The target was the transcription termination/antitermination protein NusG from Ignavibacteriota.

Target sequence: MEELRKWFALYTKPRHEFKAAEQLNSISVENYLPTITKLKKWSDRKKRVTEPLFNGYIFIHATEKERFISVEQKAIIKTIFFDGKPSVIPEWQIDSLRGMLKETQNVSVLNELVTGNCVKVINGPFSGVEGVIYEVNKDETMLAISVEMLNRSVLVKLPAESIVKKSNN

Starting minibinder: MIESLFDLYIFDYDKFDEIVDKAPDERLYERLFVGAFDYANAEEKREGLRLVLAGDFAGAERLYEEAKRKRRRRQ

A model of the two together, with the target as the first chain:
């Protein structure tokens, strides 16, 4: 029987997310650390800073053996558990994060899930991204990509010309 | 709900960052964080957070070192 790889979420030490990615790479475990670049205010100037999108988290695409080896890395604290079992992230959520972040860094993160009908964007730069749509006002529609196991949502402004269809997820 | 140092980093990073800037050294913070995960029970995590928020980093360190000592001696 072929051993399956799944996406798991790991806790890292604070400010060690990039070190965690380096350590996971050194043991050949596929990983994904989503990042965002922000302008940070200093006294009389602004500075570009690239930070983890989700503080304290990194994702790995791993077998159970690879997951156990991953948690032995110095920058890794433990696997995130949900309901007594390792937290498994659906691949489509990872794919949507990647797809969205390739196109924009202008996103917001909520510490909650956005409920509603899931849609898939079928045109434009966000084509293939899945999430929940809601209107902020008459002229502004948001797309929310949920990472359910982290209780997080990532929001981006949906271009006015976007076409969506109902998603089965 | 923020009941530990880890929750602070995860859910209120601005507050976490402010506190880290006040810490006497960067390694003290890592020691406090590790102590909270491996050895501290829920009450000790809440007390450690209270001490850190009050600026009593030495008190938080003593708390977590005692928790570590308690659980290691159970072997």
């Amino acid at each position: 029987m072929e051993e399956l790889r799944k996406w798991f979420a790991l806790y890292t030490k604070p400010r060690h997310e990039f070190k965690a990615a380096e350590q996971l790479n050194s043991i050949s475990v596929e990983n994904y650390l989503p990042t965002i670049t922000k302008l940070k205010k200093w006294s009389d100037r602004k500075k570009r800073v690239t930070e983890p999108l989700f503080n304290g988290y990194i994702f790995i695409h791993a077998t159970e053996k690879e997951r156990f080896i991953s948690v032995e890395q110095k920058a890794i604290i433990k696997t995130i558990f949900f309901d007594g079992k390792p937290s498994v992230i659906p691949e489509w959520q990872i794919d949507s994060l990647r797809g969205m972040l390739k196109e924009t860094q202008n996103v917001s993160v909520l510490n909650e899930l956005v409920t509603g009908n899931c849609v898939k964007v079928i045109n434009g730069p966000f084509s293939g991204v899945e999430g929940v749509i809601y209107e902020v006002n008459k002229d502004e529609t948001m797309l929310a990509i949920s990472v359910e196991m982290l209780n997080r949502s990532v929001l981006v402004k949906l271009p006015a010309e976007s076409i969506v269809k109902k998603s089965n997820n | 709900m923020i009941e530990s140092l880890f929750d602070l980093y995860i859910f209120d990073y601005d507050k976490f960052d402010e506190i880290v800037d006040k810490a006497p050294d960067e390694r003290l913070y890592e020691r406090l964080f590790v102590g909270a995960f491996d050895y501290a029970n829920a009450e000790e995590k809440r007390e450690g957070l209270r001490l850190v928020l009050a600026g009593d980093f030495a008190g938080a360190e003593r708390l977590y070192e005692e928790a570590k000592r308690k659980r290691r001696r159970r072997q």

Every structure and every effect on binding described here was computed, not measured.

The first mutant carried Y13→P in binder helix 2, where the tyrosine had rested against target N55. It was a better predicted binder and became the parent sequence. Proline still touched N55, so the contacts did not explain the gain.

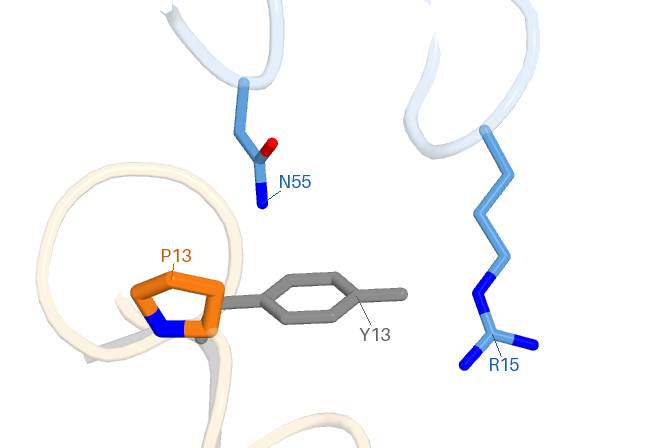
Y13→P near target R15 and N55, with the old side chain gray, the new one orange and target residues blue. Only one of the repeated predictions is pictured each time, with dashes for its possible hydrogen bonds; only those that persist from model to model count as bonds in the text.

Next came I10→A in helix 1 and F33→Y in helix 3. The isoleucine had contacted target G56 and Y57, and the phenylalanine target P14. The pair was computed to be favorable and was kept. Alanine only grazed target N55 and R152, while tyrosine reached both P14 and I77. The binder shifted, bringing its F6 onto target Y57 and its F37 onto target Y11; the smaller alanine may have allowed this reseating.

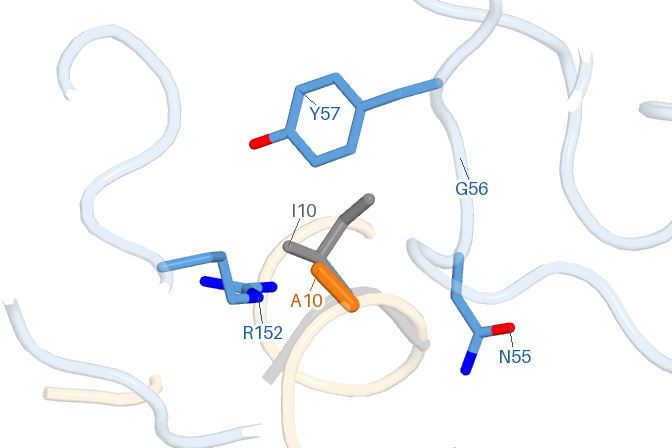
I10→A beside target N55, G56, Y57 and R152.

D38→L in helix 3 and R72→K in helix 5 replaced residues without lasting target contacts. The result was a better predicted binder, and both swaps were carried forward. Leucine met target I77, while lysine stayed unengaged, suggesting a benefit from extending the hydrophobic interface.

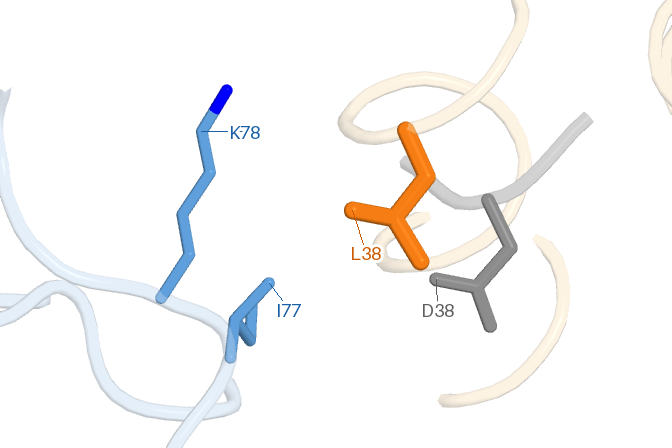
D38→L beside target I77 and K78.

D17→T altered the helix 2 aspartate that formed a salt bridge with target R15, and Y33→R the ring lying against target P14 and I77. This mutant was a far poorer predicted binder and was discarded. It could not be placed reliably on the target, plausibly because a charge pair and nonpolar packing were removed together.

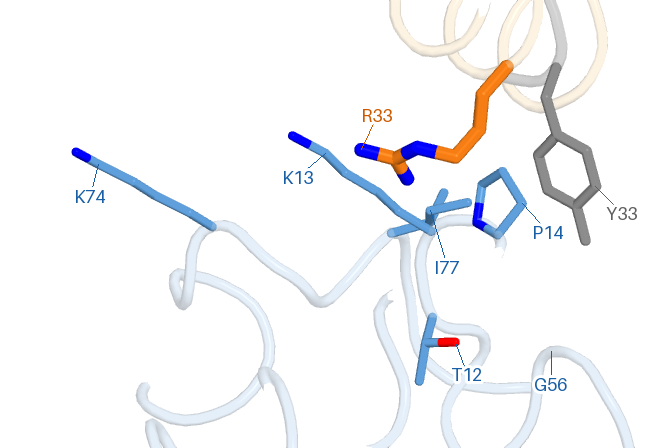
Y33→R overlaid on the parent pose, near target K13, P14 and I77.

Three helix 3 swaps followed: Y29→K, Y33→F and F37→H. On the target, the first ring had touched P14 and R15, the second P14 and I77, and the third Y11, I77 and K78. The combination was computed to be unfavorable and was dropped. Lysine made no stable contact, whereas both new rings kept the old partners. Lost packing, the missing hydroxyl or histidine's polarity could each have mattered.

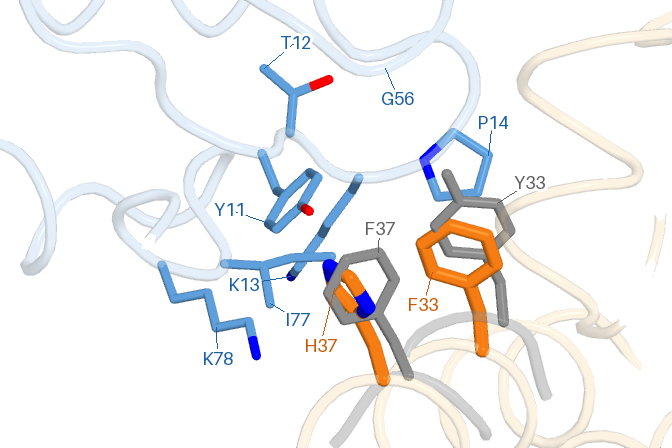
Y33→F and F37→H near target Y11, P14, I77 and K78.

Another mutant combined A10→V, F11→A and L38→Q. The alanine had brushed target N55 and R152, the phenylalanine had leaned on target N111 and R152, and the leucine on target I77. A poorer predicted binder resulted, leaving the parent sequence unchanged. Valine made only glancing contacts, and binder positions 11 and 38 disengaged, so lost hydrophobic packing was the likely cost.

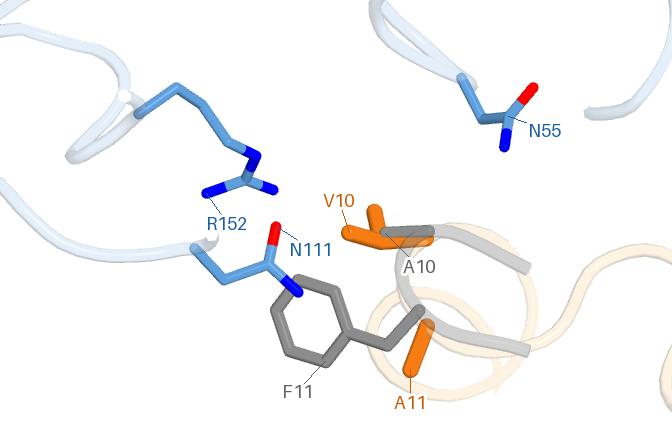
A10→V and F11→A beside target N55, N111 and R152.

Y9→Q was tried with D17→E and V20→Q. From helix 1, the tyrosine had nestled among target P14, R15, E17, N55 and G56, hydrogen bonding to E17 and the R15 backbone. The aspartate and valine had both engaged target R15. Computed to be strongly unfavorable, the set was rejected. No dependable binding arrangement emerged; glutamine probably could not replace the ring's reach and packing, though that swap was not isolated.

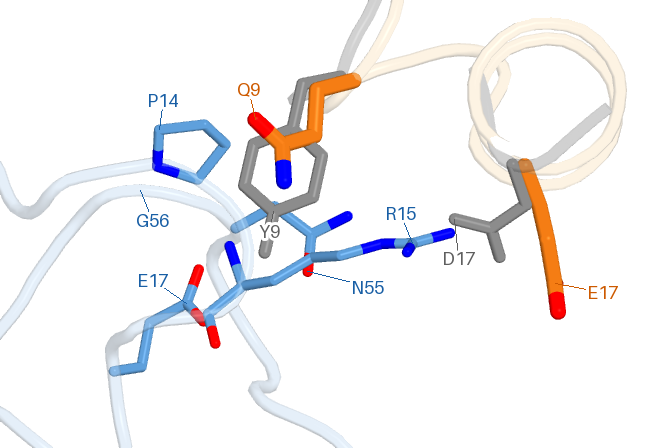
Y9→Q and D17→E overlaid on the parent pose, near target P14, R15, E17 and N55.

F6→I, D14→W and Y33→F came together. Binder F6, in helix 1, had lain against target Y11 and Y57, binder D14 had no regular partner, and binder Y33 had covered target P14 and I77. The mutant was a much poorer predicted binder and was set aside. Phenylalanine preserved the contacts at position 33, but neither isoleucine nor tryptophan engaged the target, pointing to lost aromatic packing at position 6.

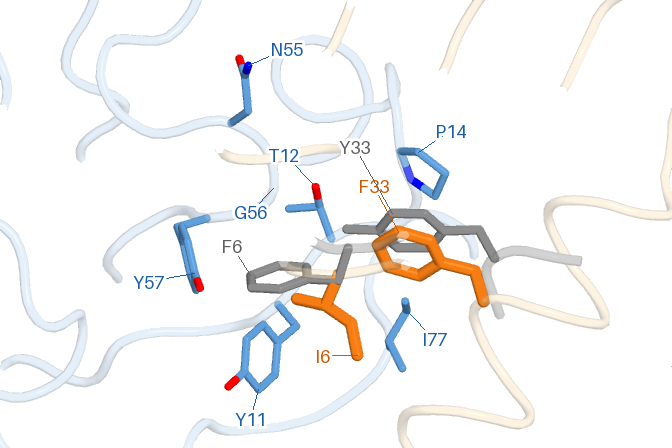
Y33→F and F6→I near target Y11, P14, Y57 and I77.

F16→Y and V20→A changed helix 2 residues touching target P14 and R15, respectively, while G35→Q changed an unengaged helix 3 position. These swaps were computed to be favorable and entered the parent sequence. Tyrosine stayed on P14, and neither alanine nor glutamine held a contact. Binder E30 took over from binder Y29 against target P14. Alanine and glutamine may have helped by suiting helices better than valine and glycine.

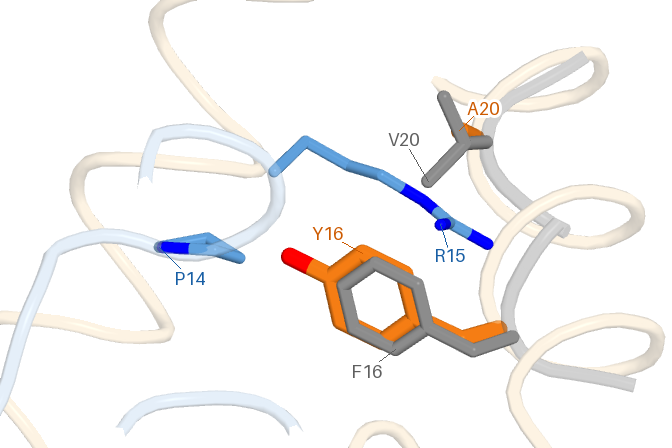
F16→Y and V20→A beside target P14 and R15.

The next mutant carried F6→Y, V34→Q and F37→I. The old residues' target partners had been, in order, Y11 and Y57; K13 and I77; and Y11, I77 and K78. Predicted binding was about the same, and the swaps were not adopted. Tyrosine lost target Y57, but the other contacts persisted, suggesting that binder position 37 did not need a ring.

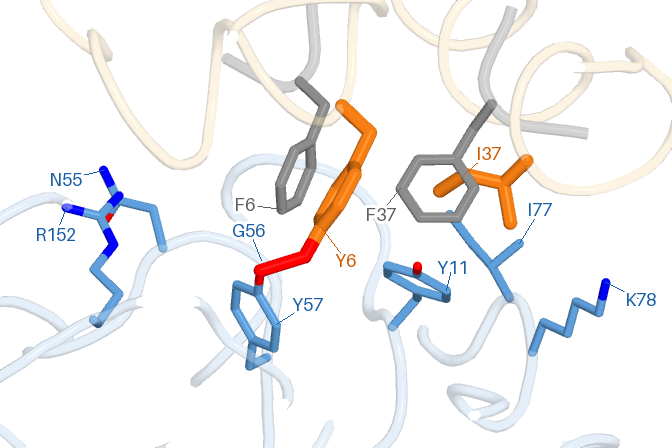
F37→I and F6→Y near target Y11, Y57, I77 and K78.

F6→H and Y33→Q replaced the ring on target Y11 and Y57 and the ring on target P14 and I77. This pair was computed to be highly unfavorable and was not retained. Histidine kept both partners and even hydrogen bonded to Y57, but glutamine lost I77, and binder E30 left target P14. The new hydrogen bond apparently could not offset the reduced nonpolar surface.

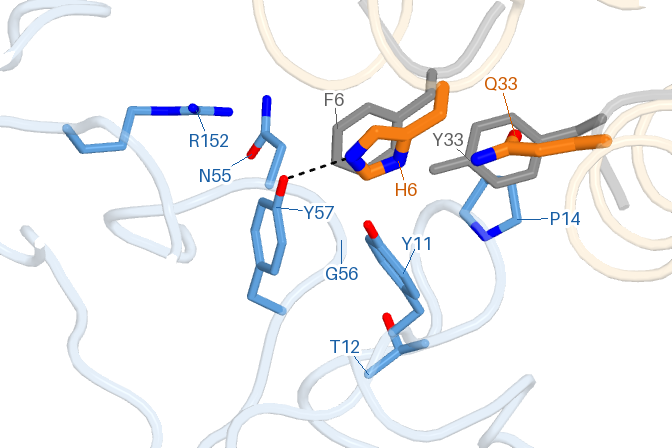
F6→H and Y33→Q near target Y11, P14 and Y57.

N41→T alone altered a binder loop residue with no persistent target contact. It was computed to be roughly neutral, and the parent sequence stood. Threonine likewise found no partner, consistent with a position outside the interface.

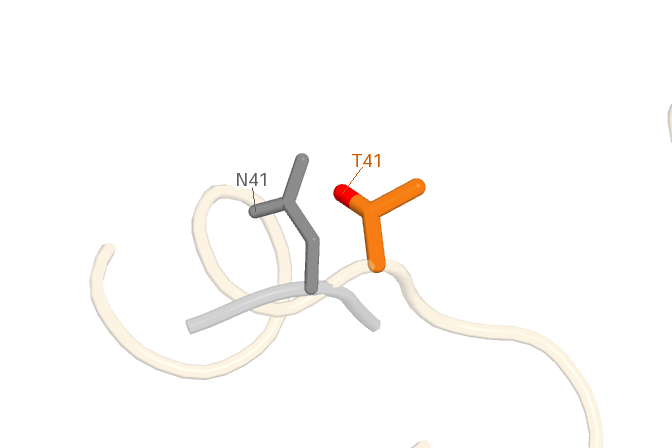
N41→T, with no target residue close enough to draw.

N41→T then reappeared with F37→L and, in helix 5, E66→A. Only the phenylalanine had engaged the target, at Y11, I77 and K78. This mutant was a better predicted binder, and all three swaps were kept. Leucine packed against Y11 and I77 and made a backbone hydrogen bond with K78; binder L38 also gained target K78, and binder F6 target G56. Since threonine alone had changed little and alanine stayed unengaged, a closer leucine fit was the likeliest, though unproven, cause.

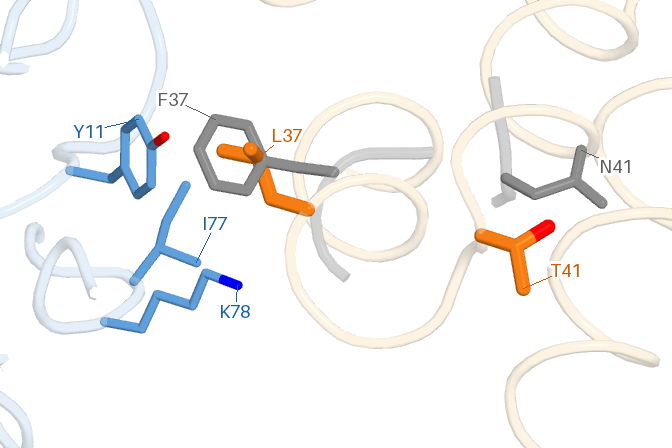
F37→L and N41→T with target Y11, I77 and K78.

P13→W, E30→Y and L37→A followed. The proline had skimmed target R15 and N55, the glutamate had formed a salt bridge with target K13 and touched P14, and the leucine had contacted target Y11, I77 and K78. The mutant, a far poorer predicted binder, was abandoned. Its placement was uncertain; the lost charge pair, reduced packing or tryptophan's bulk might each have contributed.

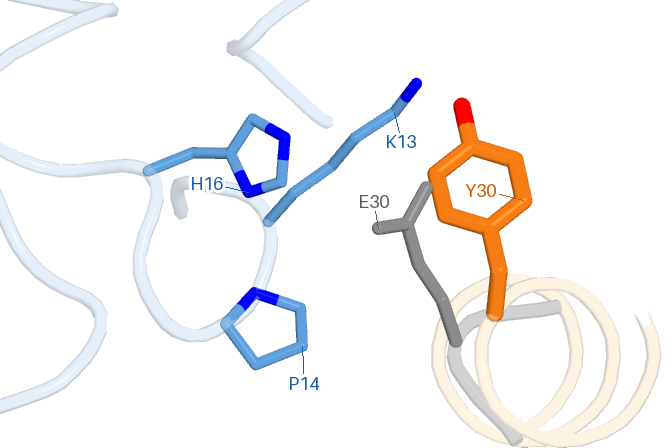
E30→Y overlaid on the parent pose, near target K13, P14 and H16.

A10→K, Y16→Q and E30→A replaced the alanine near target N55 and R152, the tyrosine on target P14, and the glutamate paired with target K13. They were computed to be very unfavorable and were left out. No convincing complex was modelled. Adding a lysine while removing an acid probably suited this positively charged surface badly, and losing the ring may have added to the cost.

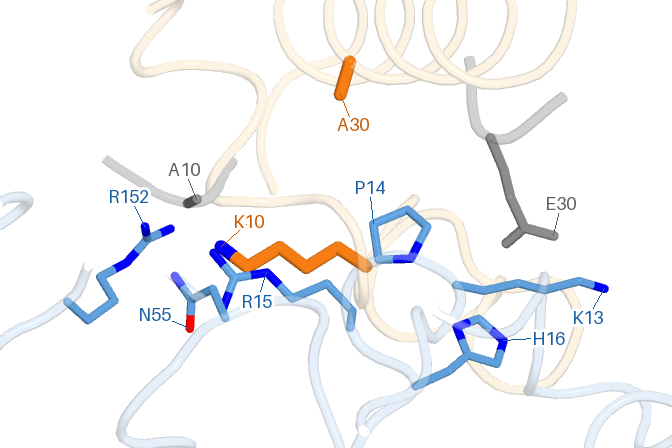
E30→A and A10→K overlaid on the parent pose, near target K13, P14, N55 and R152.

E43→A and K45→N changed two helix 4 residues lacking steady contact with the target. The mutant was a much poorer predicted binder and was not kept. Neither new residue engaged, yet the binder moved: its F6 left target Y11, G56 and Y57, while its L8 met target F82 and its Y9 target E148 and N151. Direct contacts did not explain the shift, which may have reflected a change in the binder's own fold.

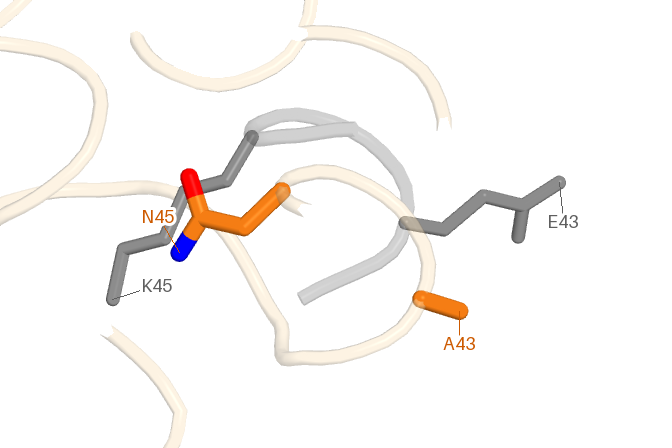
E43→A and K45→N, with no target residue near enough to show.

The best design overall, a far better predicted binder than the start and one with a confidently modelled interface, carried I10→A, Y13→P, F16→Y, V20→A, F33→Y, G35→Q, F37→L, D38→L, N41→T, E66→A and R72→K.

Final sequence: MIESLFDLYAFDPDKYDEIADKAPDERLYERLYVQALLYATAEEKREGLRLVLAGDFAGAERLYEAAKRKRKRRQ

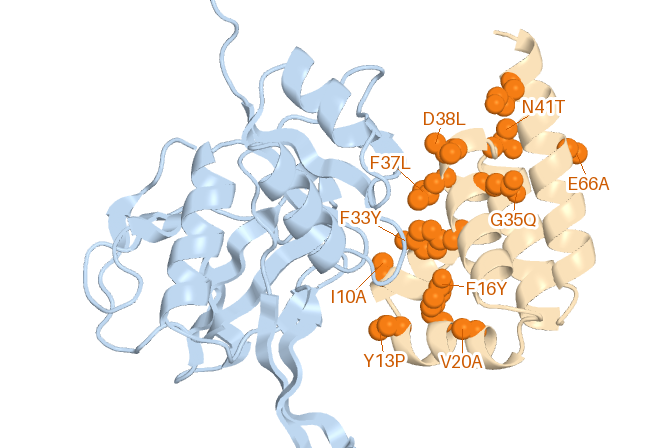
The whole final complex, with the target pale blue, the binder pale orange and side chains differing from the start as orange spheres.

The predictions favored aromatic residues along binder helix 1: F6 against target Y11 and Y57, Y9 hydrogen bonding to target R15 and E17, and F11 against target N111 and R152, with a small residue at position 10. Binder Y16 and Y33 covered target P14, while binder Y33, V34, L37 and L38 formed a hydrophobic cluster around target I77. Acids at binder positions 17 and 30 paired with target R15 and K13, and proline was preferred to tyrosine at binder position 13. Although most swaps were judged in groups, the predictions argued against shrinking the main hydrophobic contacts to alanine, replacing them with polar side chains, removing either acid, or assuming that residues outside the interface, such as binder E43 and K45, could be changed freely.